# Editing a minibinder against a carboxypeptidase regulatory-like domain-containing protein

Our target is a carboxypeptidase regulatory-like domain-containing protein from Nitrospirota.

Target sequence: MKLKNMFWVALVLAIPANVFAYGEGGSGTGICQKLHFDDFTPANHSEVAQHSGFSFFATGAIYPNGIKVTVRGQSVPVTVTAHKDGYKVTGKLPEIPSGGYAKVNIEARGVNQCEVTGGWLLKVNQ

Starting binder: SLIERYREALRAARTHPATVEDIADDAADEVVEYLEKNLGVRDAKRYKSRIYRRVLRLFRRAIAAQ

Every structure and binding outcome here is computed; none comes from an experiment.

## 1. D25→E and D26→N

We begin in the binder's second helix, where D25 forms a salt bridge with target K103 and D26 rests against target L121. The two edits together are a large predicted improvement on the starting design, so we carry both forward.

E25 still touches target K103 but loses the salt bridge. N26 hydrogen-bonds to target N44 and K103 and lies against W120 and L121. An amide can donate hydrogen bonds as well as accept them, which may suit this spot, though this design cannot separate the edits.

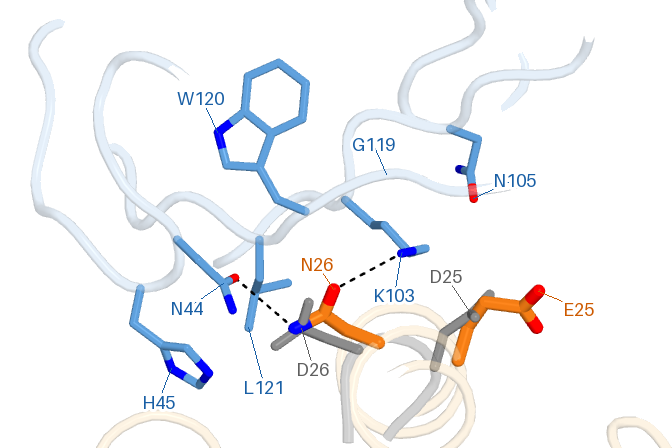
D25→E and D26→N, old side chains gray and new ones orange, with target residues including N44, K103, W120 and L121 in blue. These views use one predicted model apiece and draw its polar contacts as dashes; the text goes by what most predictions agree on, which may be fewer bonds.

## 2. N38→D

Further along that helix, binder N38 has no lasting contact with the target. Predicted binding holds steady against the best design so far, and we keep N38. The aspartate finds no partner either, which probably explains why its charge matters so little.

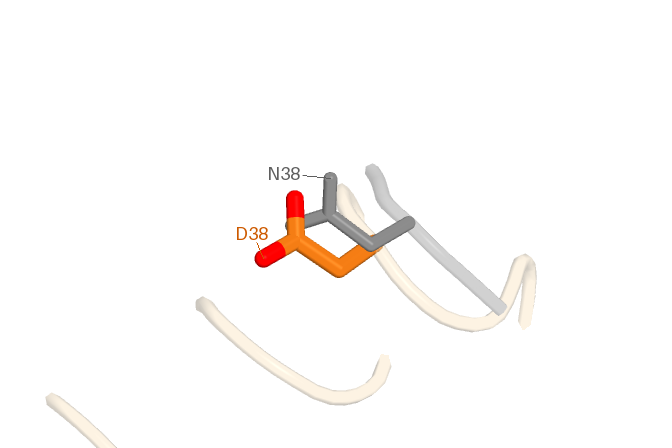
N38→D, with no target residue near enough to show.

## 3. L2→W

In the binder's first helix, L2 grazes target W8 and L11. Predicted affinity for the L2→W variant drops sharply, so leucine stays.

The tryptophan does settle against target F7 and W8, but binder I23 leaves target L121, and binder N26 loses its hydrogen bond to target K103. Perhaps accommodating the large ring compromises the fit elsewhere.

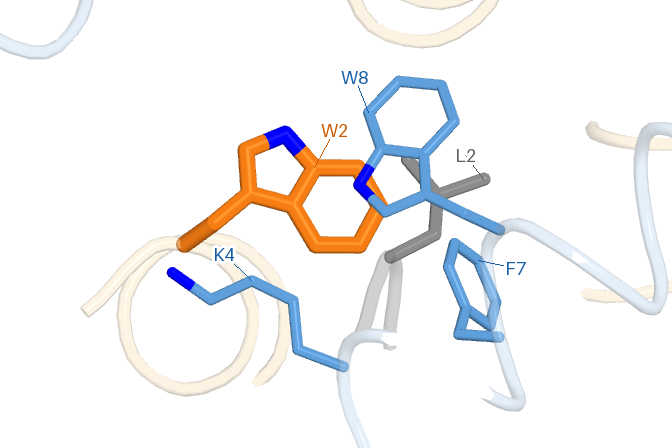
L2→W beside target K4, F7 and W8, with the old binder overlaid on the new pose.

## 4. R7→W

Binder R7, also in the first helix, has no regular partner on the target. With tryptophan here, we'd expect much weaker binding than from the best design so far, and we drop the edit.

W7 finds no partner either, yet the binder shifts, and its D22 and N26 lose hydrogen bonds to target K103. The harm seems indirect.

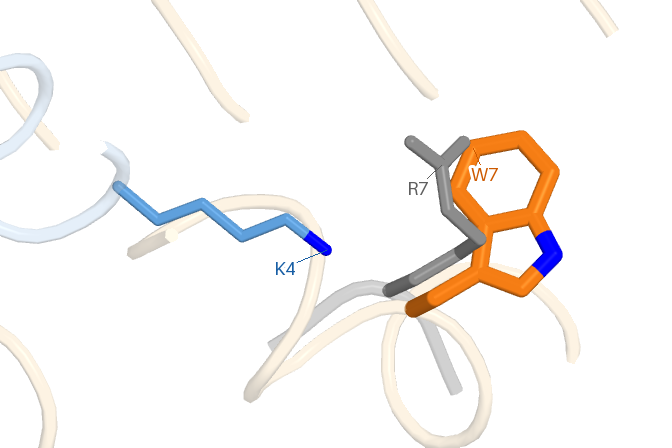
R7→W near target K4.

## 5. E30→D

E30, in the binder's second helix, hydrogen-bonds to target N44 and H45. The E30→D variant is predicted to engage the target less strongly, so we keep glutamate.

D30 holds no steady contact, the pose moves, and binder N26 loses its bond to target N44. The charge is unchanged, so the likely problem is reach: aspartate is one carbon shorter.

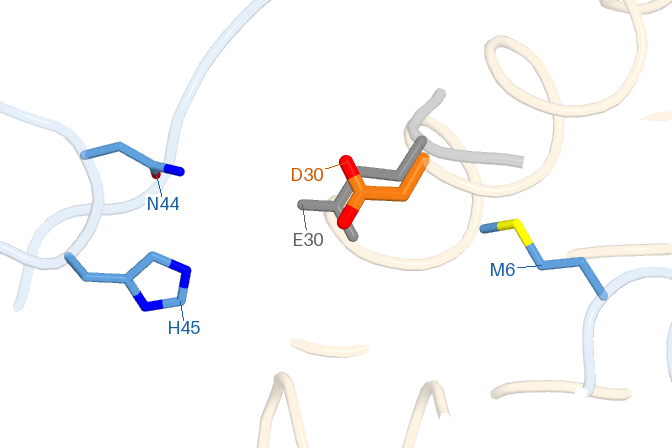
E30→D with target M6, N44 and H45.

## 6. V41→M and R50→S

Binder V41, in a loop, skims target F20, A21 and Y22, while R50, in the binder's third helix, just reaches target V19. This pair is a large predicted regression from the best design so far, and neither edit stays.

M41 now leans on target V19, S50 has no stable contact, and the binder repositions. We cannot tell which edit is responsible.

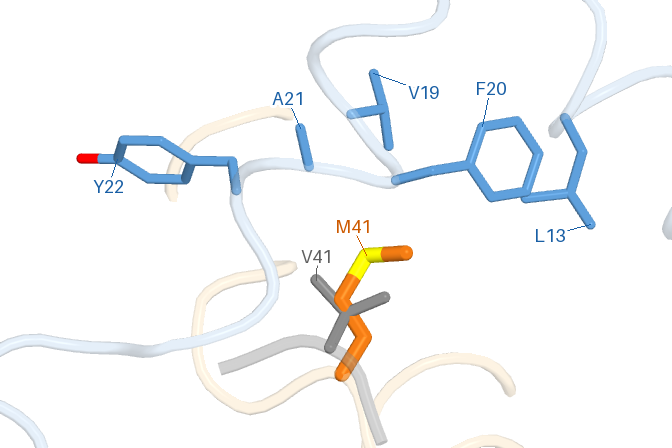
V41→M among target L13, V19, F20, A21 and Y22.

## 7. R5→T and N26→S

Binder R5, in the first helix, lies against target H45. Binder N26 hydrogen-bonds to target N44 and K103 and touches W120 and L121. Modelled binding deteriorates badly, so we discard both edits.

T5 only brushes target H45, and S26 touches target K103 and L121 without the hydrogen bonds. Binder E30 also loses its bond to target H45. Either new side chain may be too short for its site.

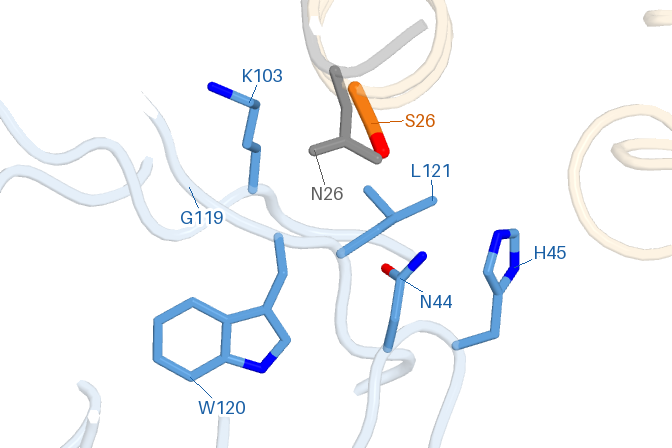
N26→S with target N44, H45, K103, W120 and L121.

## 8. S1→Y and Y47→W

S1, at the binder's tip, has no steady contact. Binder Y47, in the third helix, rests on target V19 and hydrogen-bonds to the backbone of target A21. For this variant we'd expect far weaker binding, and we take neither edit.

Y1 gains no partner, W47 keeps target V19 but loses the hydrogen bond, and the pose changes. Extra bulk at either position could be the cause.

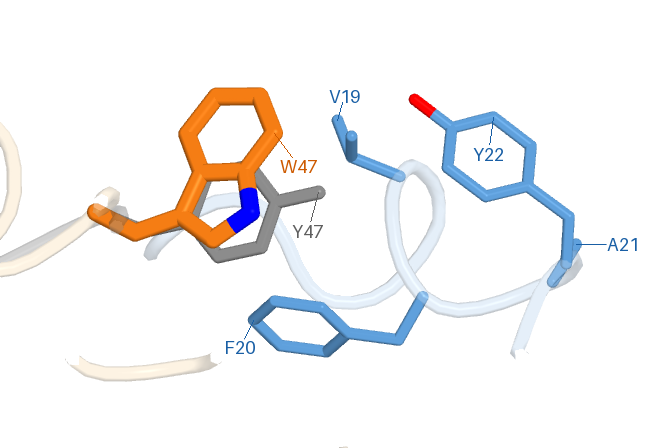
Y47→W beside target V19, F20, A21 and Y22.

## 9. D29→L and R54→F

Binder D29, in the second helix, forms a salt bridge with target K103, and binder R54, in the third, lies against target I15. The variant is predicted to engage the target much less strongly, so both originals stay.

L29 only grazes target K103, F54 has no lasting contact, and the binder moves. Removing an acid beside a lysine is plausibly costly, but we cannot separate that from the edit at 54.

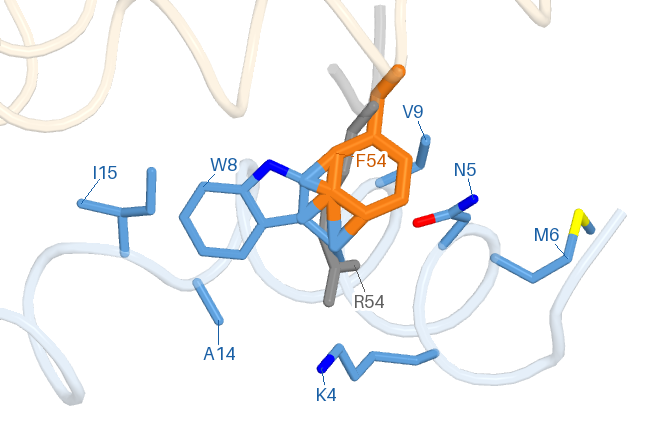
R54→F with target residues including W8, A14 and I15.

## 10. S1→K

We return to binder S1, which has no regular target partner, and edit it alone. The prediction is a large regression from the best design so far, and serine remains.

K1 brushes target N5 and W8, while binder I23 and L35 come away from target L121 and F20, respectively. These modest changes do not explain so large a drop.

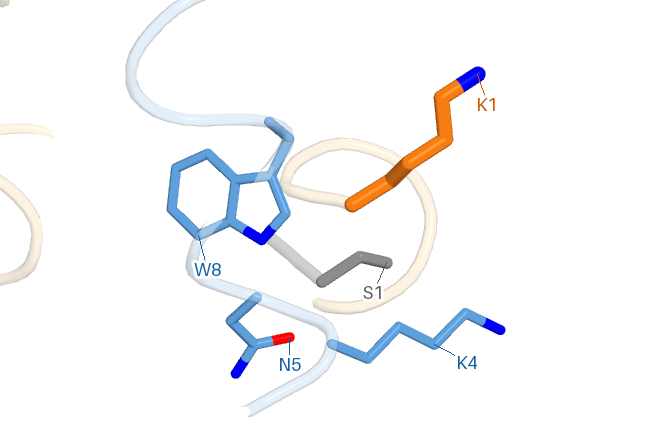
S1→K near target K4, N5 and W8.

## 11. V55→I

V55, in the binder's third helix, makes no consistent contact with the target. Predicted binding holds steady, and we stay with valine. Isoleucine also remains out of contact, so the interface probably never feels this conservative edit.

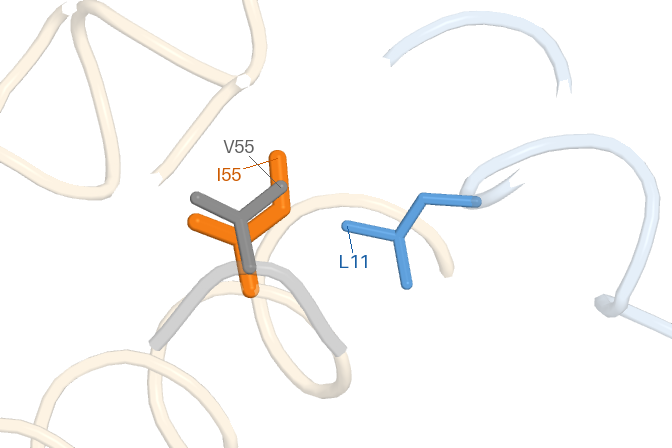
V55→I near target L11.

## 12. A9→P

A9, in the binder's first helix, sits against target Y101. Predicted affinity for the A9→P variant falls steeply, and we keep alanine.

P9 still touches target Y101, but the pose shifts and binder H16 leaves target G99, among other changes. Proline lacks the backbone NH that a helix uses for hydrogen bonding, so it may distort this one.

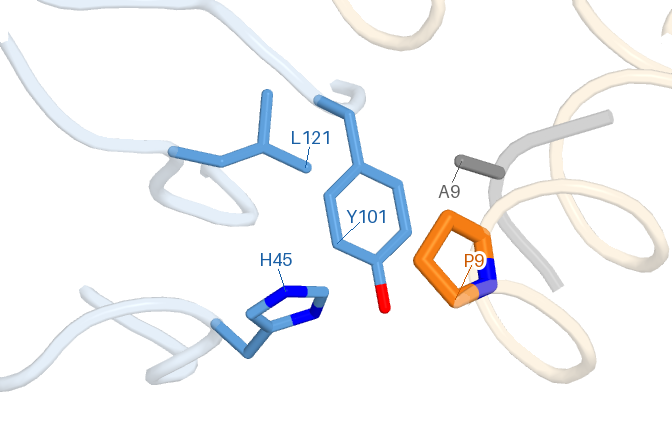
A9→P with target H45, Y101 and L121.

## 13. E25→D

Binder E25 touches target K103 without forming a salt bridge, and this edit restores the starting aspartate. We'd expect stronger binding than from the best design so far, so we carry D25 forward.

The salt bridge to target K103 returns, suggesting that the shorter acid places its charge better. This design differs from the start only by D26→N, so that edit earns the credit for our first gain.

Notice that binder N26 loses its hydrogen bond to target K103 here, and binder I23 leaves target L121. Those losses alone are therefore unlikely to explain the earlier setbacks.

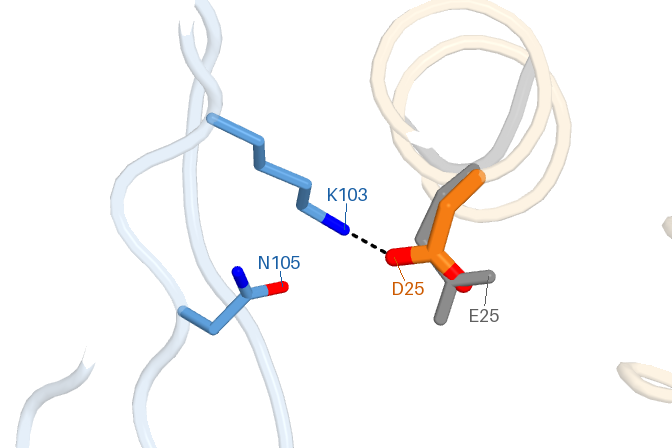
E25→D beside target K103 and N105.

## 14. E4→K

Now we reverse the charge of binder E4, a first-helix residue with no stable target contact. The variant is predicted to engage the target about as strongly as the best design so far, and E4 stays. The lysine has no partner either, so charge here seems unimportant.

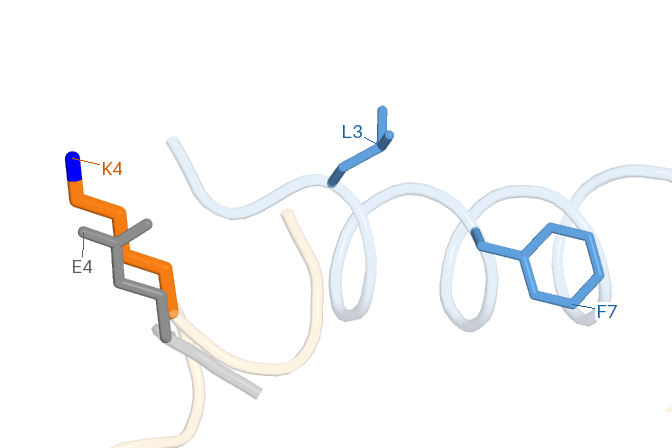
E4→K near target L3 and F7.

## 15. T19→D

T19, early in the binder's second helix, only lightly touches target R72, G99 and Y101. The edit is a predicted improvement on the best design so far, and we keep it.

D19 forms a salt bridge with target R72, rests against target Y101 and hydrogen-bonds to its backbone. The pose adjusts, and binder I23 returns to target L121. Pairing an acid with that arginine probably turns a loose contact into an anchor.

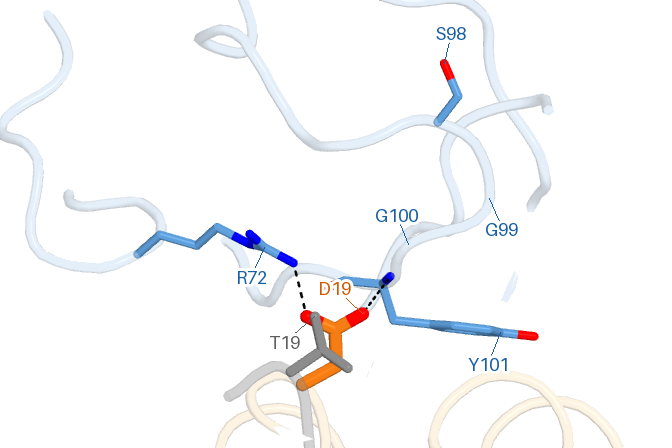
T19→D with target R72, S98, G99, G100 and Y101.

## 16. Y47→F

Binder Y47 rests on target V19, and this edit removes its hydroxyl. Computed binding holds steady, so tyrosine stays. F47 lies against target V19 and Y22, suggesting that the ring is what matters in this pose.

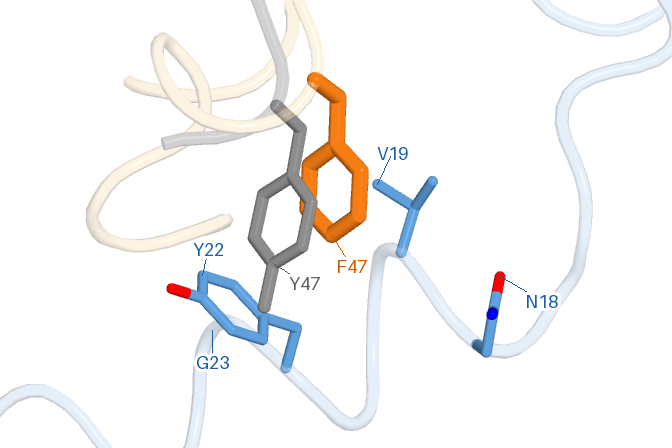
Y47→F beside target N18, V19, Y22 and G23.

## What the target wants

The best design overall is design 15. It carries T19→D and D26→N, and its predicted binding is far better than the starting binder's.

Final binder: SLIERYREALRAARTHPADVEDIADNAADEVVEYLEKNLGVRDAKRYKSRIYRRVLRLFRRAIAAQ

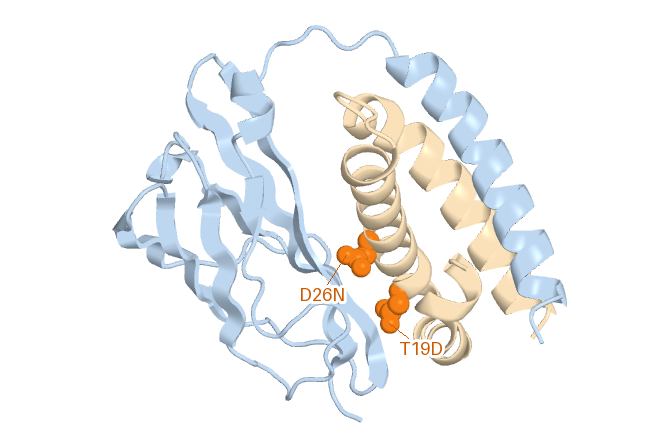
The final complex, target pale blue and binder pale orange, with the T19→D and D26→N side chains as orange spheres.

The predictions favor precisely placed polar side chains along the binder's second helix. They favor aspartate at 19 for target R72, and aspartate over glutamate at 25 for target K103, which also pairs with binder D29. At 26 they favor asparagine, bonding to target N44 beside W120 and L121. At 30 they favor glutamate, apparently for its reach to target N44 and H45. The preferred length of an acid thus depends on the site.

Nonpolar contacts surround this polar center: binder A9, A12 and I23 meet target Y101, and either tyrosine or phenylalanine at binder position 47 covers target V19.

The predictions disfavor proline at binder position 9, tryptophan at 2 or 7, and lysine at 1. Remember those last two positions: a residue with no steady target contact is not always free to change.